Client: My target is a UspA domain-containing protein, possibly just one domain of it: MRKNYLVIIDESDELKNAIYFAAKRSAVNNADLIMLYVVRPAVNTEWASVGNLIEQEETSEGKKISRLWSAVVEEKFKIKPKIIIKMGDKVDEIIKFLKEDKTIRSLVLASSIENDNPGPIIKSLSKKMNDLPVPLVIIPGLISEKELDNLI

My starting design is a 68-residue minibinder: NKFEYEVVLRPDKDRPGYVHAEITLHAEIKKGGNTISNRETLTGIISFDDALKIIVLLDKIKKEFKAQ

Computed backbone of the complex, before any changes:
């Protein structure tokens, strides 16, 4: 039952690698690719109307970014990803979604190449690793498309 | 020269903070017009913190391969 791949859409440079890896695995395995974008609540603003506008703009940007990546995946790998938008704490929403969607086999992330830091999502997951219901797959953050084609 | 990796971490049911790690490494070395390629898969139970340290180390190794 579990066969699908989850990627997290953000604005990181390493995102491309995670998407391409997961899309290639999904296409080869006749599985779906699921793209999750988590909109952060505007919890630190003292003005509610400003908070609402920030959240609306973040939601719109998240949809735009997710649709752009979905189009790239569709063109390159001939699969149509599912786009999911959630609002909340990023790591909490990721784990919640993984528990809710029992079709997901693994969460795919690319490591950040910035020195001693594997990336903010990977670091944040360390505190909640016991709650993760599926394996975490980590690949290099800066590799070319040609190098990605060589990755198992 | 190329260096690539895939790290799969699955939480250990009985030991909080520990993971079953599967680490696949692929290296290609070009010497004298030849390409030598090797792929290894390492498995074990390690702490998640140690898994992160290994990932950081693998990224540093990849940088060194790219710089050559």
């Amino acid at each position: 039952m579990r066969k699908n791949y989850l990627v997290i859409i953000d604005e990181s440079d390493e995102l491309k690698n995670a998407i391409y890896f997961a899309a290639k695995r999904s296409a080869v395995n006749n599985a779906d690719l699921i793209m999750l974008y988590v909109v952060r609540p505007a919890v630190n603003t003292e003005w509610a109307s400003v908070g609402n506008l920030i959240e609306q703009e973040e939601t719109s940007e998240g949809k735009k970014i997710s649709r752009l990546w979905s189009a790239v995946v569709e063109e390159k790998f001939k699969i149509k990803p599912k786009i999911i938008i959630k609002m909340g704490d990023k790591v909490d929403e990721i784990i919640k979604f993984l528990k809710e969607d029992k079709t997901i086999r693994s969460l795919v992330l690319a490591s950040s190449i910035e020195n001693d830091n594997p990336g903010p999502i990977i670091k944040s997951l360390s505190k909640k690793m016991n709650d993760l219901p599926v394996p975490l797959v980590i690949i290099p953050g800066l590799i070319s498309e040609k190098e990605l084609d060589n990755l198992i | 020269n190329k260096f690539e990796y895939e790290v799969v971490l699955r939480p250990d049911k009985d030991r909080p903070g520990y993971v079953h790690a599967e680490i696949t490494l692929h290296a290609e070395i070009k010497k004298g017009g030849n390409t030598i390629s090797n792929r290894e898969t390492l498995t074990g139970i390690i702490s998640f913190d140690d898994a992160l340290k290994i990932i950081v180390l693998l990224d540093k190794i990849k940088k060194e391969f790219k710089a050559q």

Where does it sit?

Consultant: The binder's first strand pairs with a target strand, with backbone hydrogen bonds from binder V7 and L9 to target I138 and L136. On the binder's helix, F48 rests against target S126 and M129, and I55 against target I138. Binder E6 and K60 form salt bridges with target R25 and D116. Every structure and binding outcome here is computed rather than measured.

Client: Does the R39E candidate bind less well than the starting design?

Consultant: No, it is predicted to bind just as well. On the binder's third strand, arginine touches target I152, while glutamate finds no lasting partner, so that contact seems dispensable. The start remains the current lead, which only an improvement replaces.

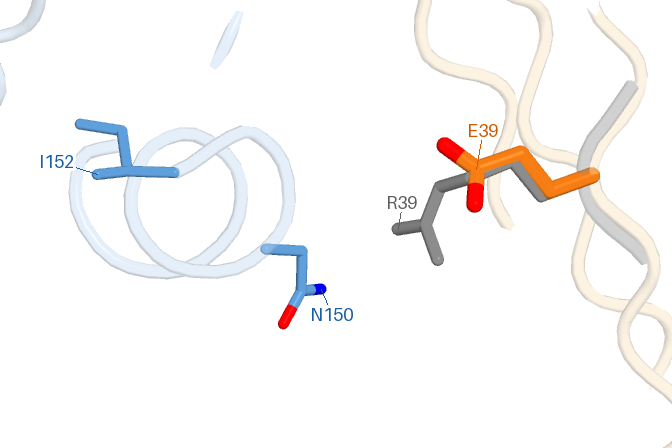
R39E near target N150 and I152, with the old side chain gray, the new one orange and target residues blue. Throughout, dashed lines are the polar contacts of just the one model drawn; a bond that most other predictions lack is treated as absent in the text.

Client: I need something at least as good as the current lead. Does K2R clear that bar?

Consultant: Yes, it matches it in the predictions. Early in the first strand, lysine grazes target N150, whereas arginine lies against target E147. The charge is conserved, and the new contact brings no evident gain.

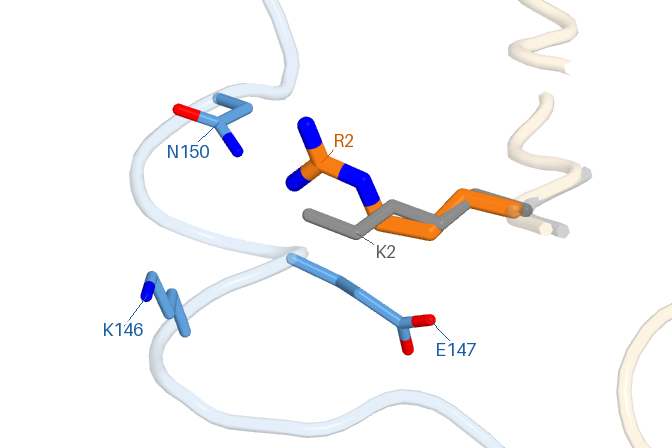
K2R beside target K146, E147 and N150.

Client: How would you characterise the impact of F48Q with I55W on the bound state?

Consultant: It is predicted to be greatly destabilised. These helix residues normally cover target S126, M129 and I138, but this candidate cannot be placed reliably. Polar glutamine may suit that largely greasy surface poorly, or tryptophan may crowd it. Neither edit is isolated.

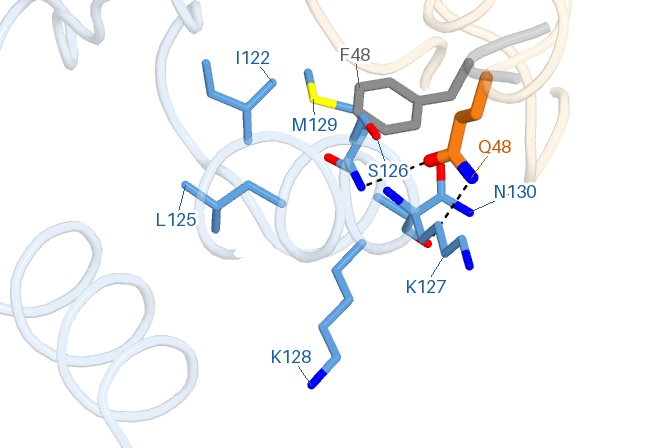
F48Q with target I122, L125, S126, K127, K128, M129 and N130.

Client: I'm worried K63G might wreck binding. Should I be?

Consultant: No, it seems to leave predicted binding alone. This helix lysine only brushes target I113 and N115, so glycine, with no stable contact, probably gives up little.

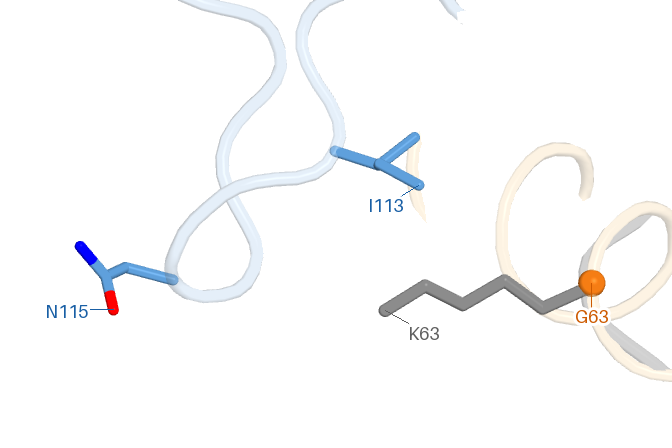
K63G near target I113 and N115.

Client: Is binding diminished in the candidate with F48Y and I55S?

Consultant: Yes, predicted binding is sharply diminished. No reliable bound arrangement emerges to compare contacts with. Small, polar serine could leave target I138 uncovered, but this pair alone cannot assign the blame.

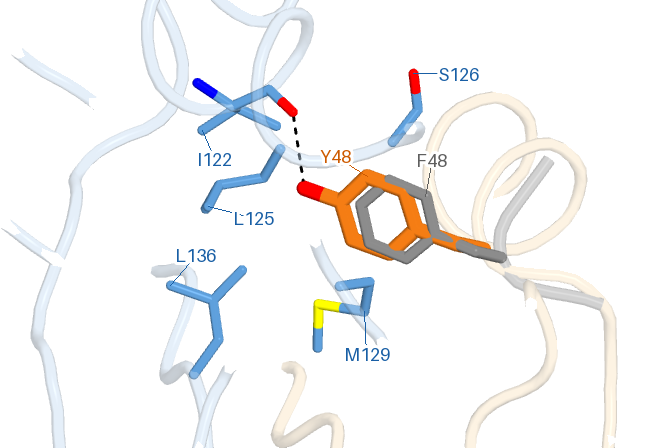
F48Y with target I122, L125, S126, M129 and L136.

Client: Does E4Q weaken or strengthen the binder's grip?

Consultant: Neither, the modelled grip is essentially unchanged. The first-strand glutamate lies against target E147. Glutamine hydrogen-bonds to that residue's backbone and touches target I143 and L151, yet removing the negative charge is apparently not enough to help.

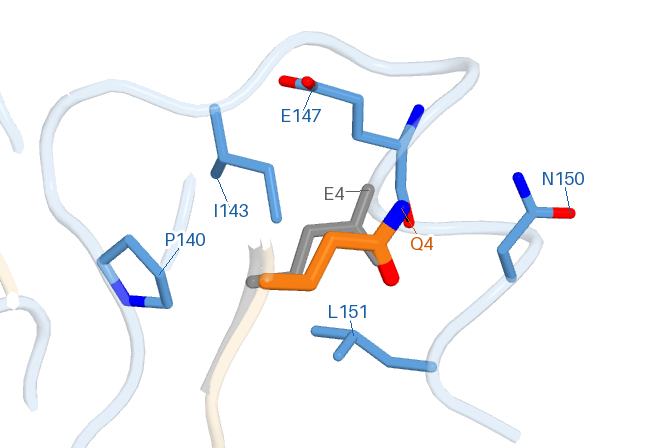
E4Q among target P140, I143, E147, N150 and L151.

Client: Does the candidate with E4V and E6S bind less well than the current lead?

Consultant: No, it is expected to bind about as well. Valine keeps target E147 and adds I143 and L151, while binder Y5 gains a hydrogen bond to target S111. Further along the strand, serine gives up the salt bridge to target R25 and packing against F21 and V137. Gains and losses may cancel, or both may be small.

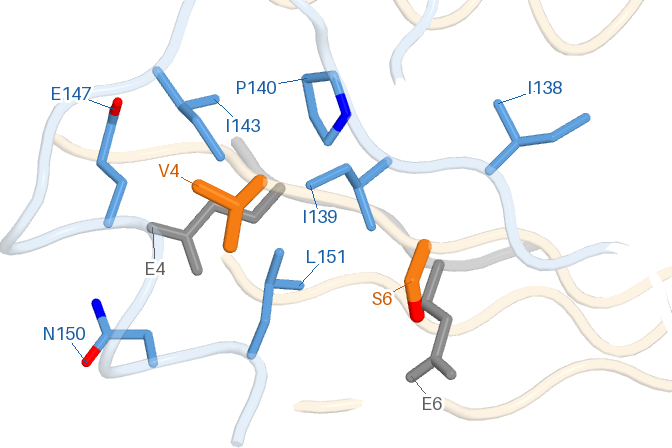
E6S and E4V with target I138, I139, P140, I143, E147, N150 and L151.

Client: Is E4A at least as good as the current lead?

Consultant: Yes, it is predicted to surpass it, and becomes the current lead. Alanine trades the contact with target E147 for one with L151. Since glutamine also removes the charge without helping, I infer that smallness matters here.

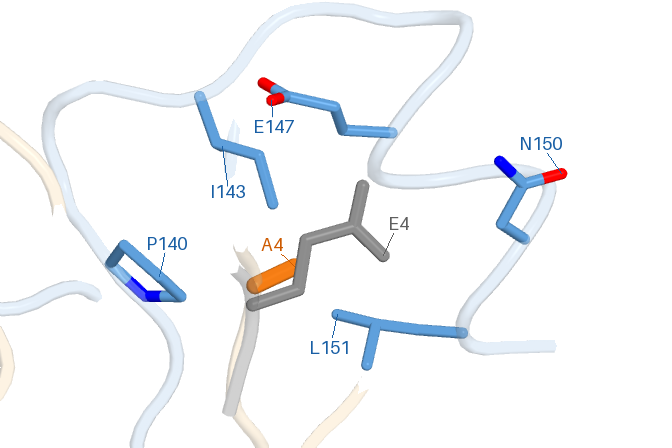
E4A among target P140, I143, E147, N150 and L151.

Client: What do A4E and R10P together do to the bound state?

Consultant: They strongly destabilise it in the predictions. Binder position 4 leaves target L151 for I143 and the like-charged E147, undoing the previous gain. Proline still touches target P135, as arginine does, but may distort the pairing strand. Binder H26 and R39 also lose contacts with target N150 and L151, respectively.

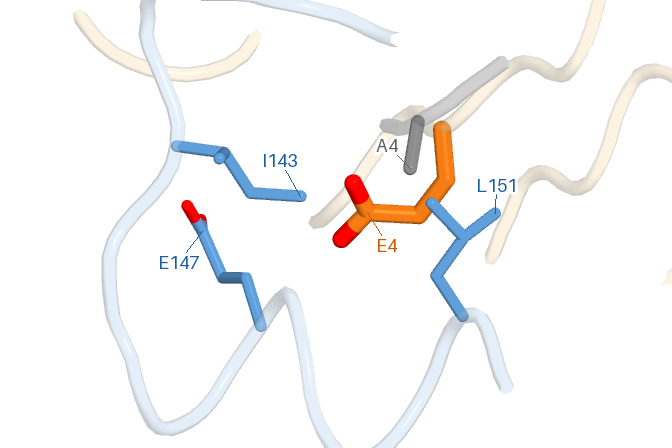
A4E beside target I143, E147 and L151.

Client: Should I worry about R39P?

Consultant: Yes, binding is predicted to worsen. In the current lead, this arginine hydrogen-bonds to the backbone of target N150 and L151, whereas proline makes no lasting contact. Given the earlier tolerance of glutamate, the likelier cause is proline's constrained backbone, which fits strands poorly.

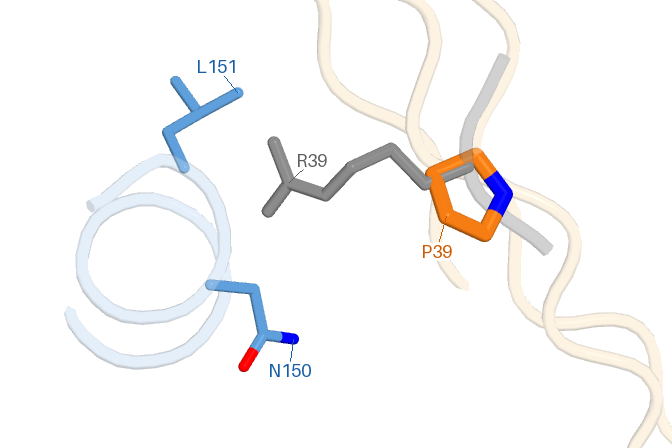
R39P near target N150 and L151.

Client: Is binding diminished with A4G and F48Y?

Consultant: No, predicted binding is enhanced, and both edits join the current lead. Glycine only skims target L151, where alanine packs. Tyrosine keeps phenylalanine's contacts with target S126, M129 and L136, adds L125, and hydrogen-bonds to the backbone of I122. Binder L52 also reaches target I122. Neither edit earns sole credit, but the result suggests that I55S drives the earlier loss alongside F48Y.

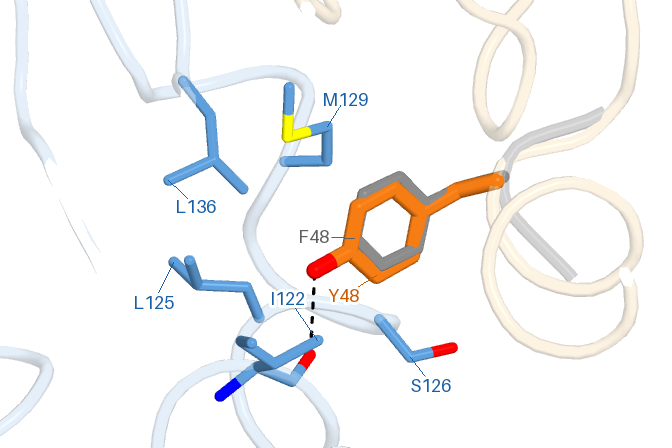
F48Y with target I122, L125, S126, M129 and L136.

Client: Does K66E weaken or strengthen the grip?

Consultant: Neither, the computed grip is much the same. Near the helix's end, lysine has no steady partner, while glutamate approaches target E147. Any repulsion may be weak or offset by shifting contacts elsewhere.

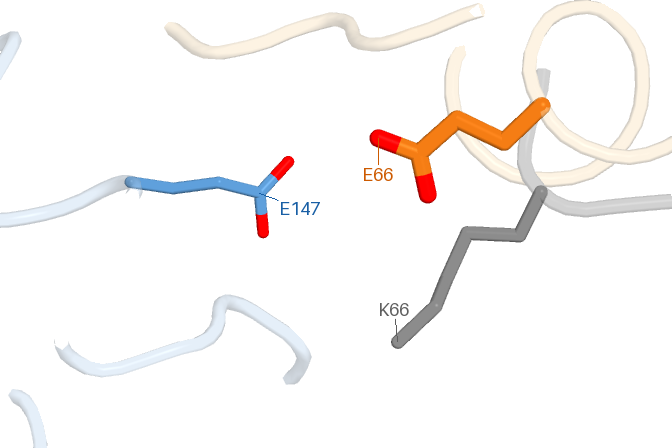
K66E near target E147.

Client: Does the K2S candidate bind less well than the current lead?

Consultant: No, it is predicted to bind better, and becomes the current lead. Both residues lie against target E147, and the only addition puts binder K30 near the like-charged target K146. The contacts do not explain this gain.

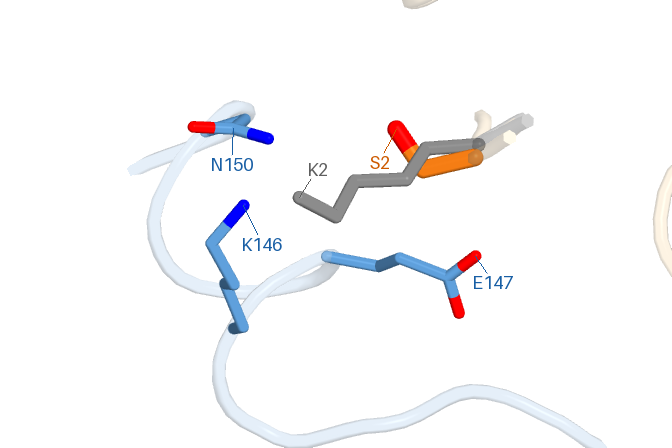
K2S beside target K146, E147 and N150.

Client: Does P16Q clear the bar that sets?

Consultant: Yes, it is predicted to match it, so the current lead stays. In this binder loop, proline grazes target N130 and glutamine packs against it. Binder D12 and D49 gain hydrogen bonds to target N130 and S126, without evident benefit.

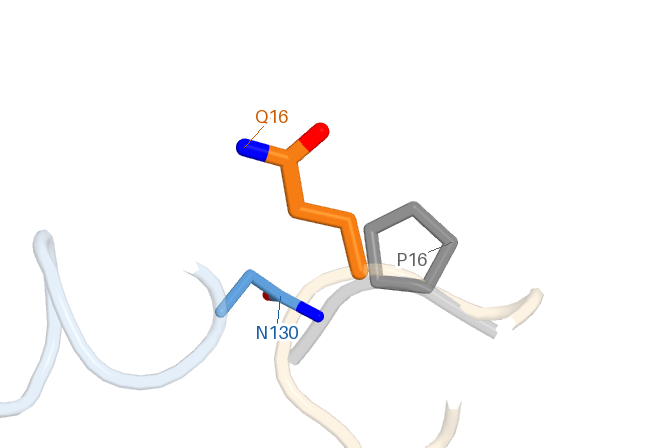
P16Q beside target N130.

Client: How does P16K affect the bound state?

Consultant: Its modelled stability is essentially unaltered. Lysine also settles against target N130, and the bond from binder D12 appears again. Fuller contact at this loop seems to add little.

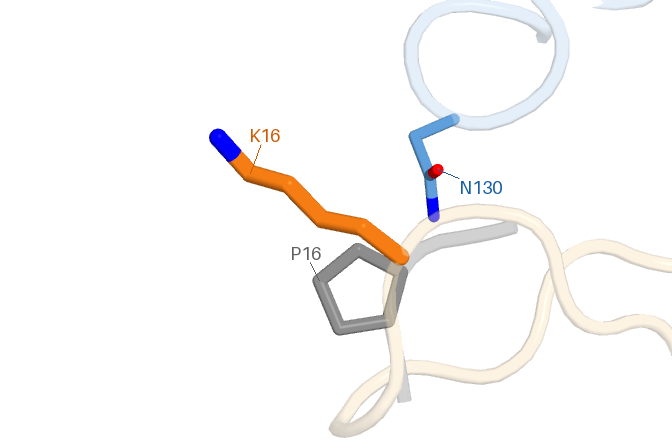
P16K beside target N130.

Client: I'm worried E28Y might hurt binding. Should I be?

Consultant: Yes, binding is expected to worsen. On the second strand, glutamate lightly touches target K146 and N150. Tyrosine packs against N150, but binder F3 and R39 lose hydrogen bonds to target E147 and L151. The ring may unsettle this edge, or the negative charge may be missed near target K146.

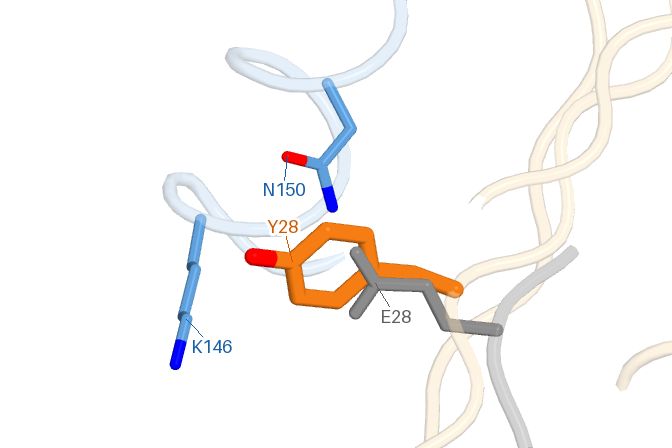
E28Y near target K146 and N150.

Client: Is binding diminished in the R39M candidate?

Consultant: No, predicted binding is undiminished. Methionine merely brushes target N150 and L151, giving up arginine's hydrogen bonds at no apparent cost. That supports strand distortion as the trouble with proline.

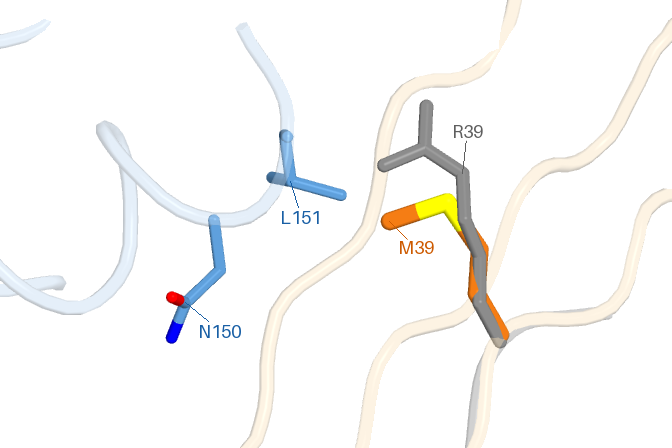
R39M near target N150 and L151.

Client: Do E6W and L52Y together weaken or strengthen the grip?

Consultant: They weaken the predicted grip. Tryptophan lies against target F21, R25 and I152, but loses the salt bridge and the contacts with target V137 and I139. On the helix, tyrosine keeps target I122 and adds P118 and K123. Binder Y5 loses target S111 and I138, so the added bulk may displace the first strand, though either edit could be responsible.

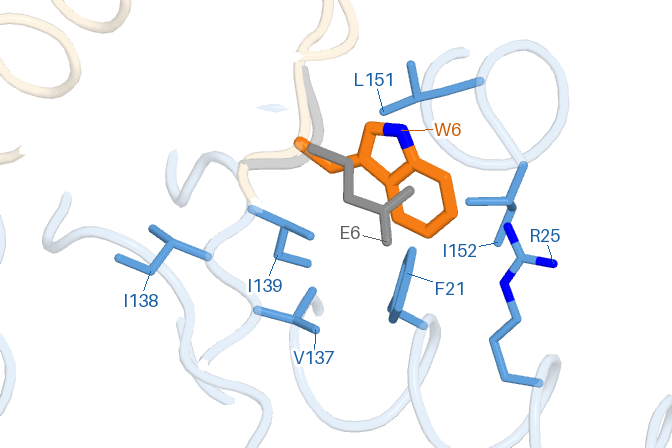
E6W with target F21, R25, V137, I138, I139, L151 and I152.

Client: Does the candidate with I55Y and K62E bind less well than the current lead?

Consultant: Yes, far less well in the predictions. Tyrosine keeps target I138 and reaches S111, I113 and I122, but binder Y5 and Y48 lose their packing against the target strand, which suggests crowding. Further down the helix, glutamate loses target L142 and I143 and replaces a salt bridge to target E147 with a like-charge pairing. Both edits may contribute.

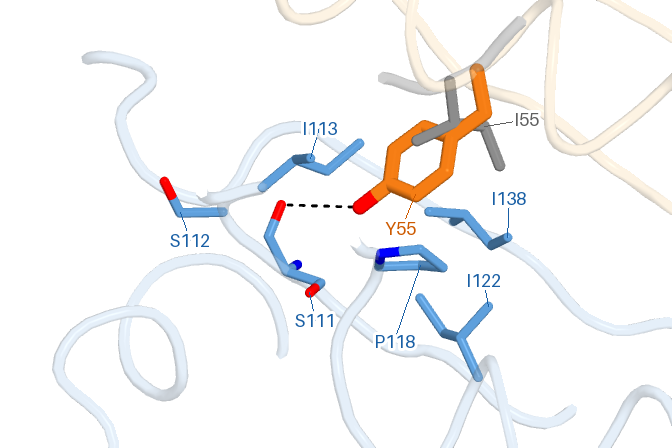
I55Y with target S111, S112, I113, P118, I122 and I138.

Client: Which candidate ranks best overall?

Consultant: The one carrying K2S, E4G and F48Y relative to the start. Its predicted binding is far better, and its interface is modelled with confidence: NSFGYEVVLRPDKDRPGYVHAEITLHAEIKKGGNTISNRETLTGIISYDDALKIIVLLDKIKKEFKAQ

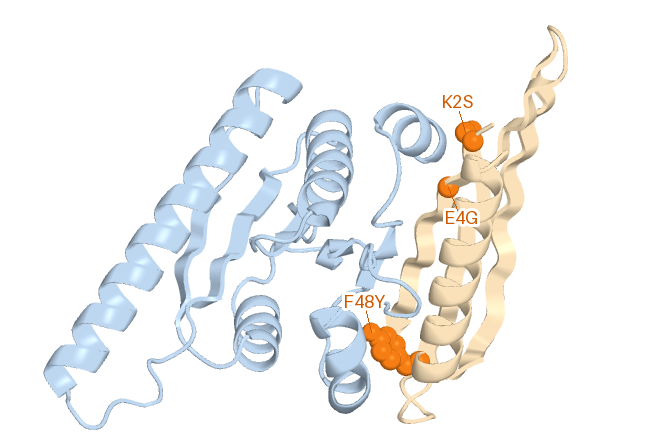
The final complex, with the target pale blue, the binder pale orange and side chains that differ from the start as orange spheres.

Client: So what does this target want from a binder?

Consultant: The predictions favor a strand that pairs with target L136 and I138 through binder V7 and L9. Beside them, binder Y5 covers target I138 to P140, and E6 meets target R25, though that salt bridge can be lost alongside E4V.

On the binder's helix, they favor an aromatic residue at 48 against target L125 and M129, a medium-sized hydrophobic one at 55 against target I138, and lysine at 62 near target E147. These preferences are inferred from paired edits. At binder positions 2 and 4, they favor small residues: serine at 2, and alanine or glycine at 4.

Binder positions 16, 63 and 66 tolerate the edits tried, as does 39 apart from proline. The predictions argue against proline in the strands, glutamate at 4 and tyrosine at 28. With less certainty about each edit's share, they also disfavor large rings at 6, 52 or 55, serine at 55, glutamine at 48 and glutamate at 62.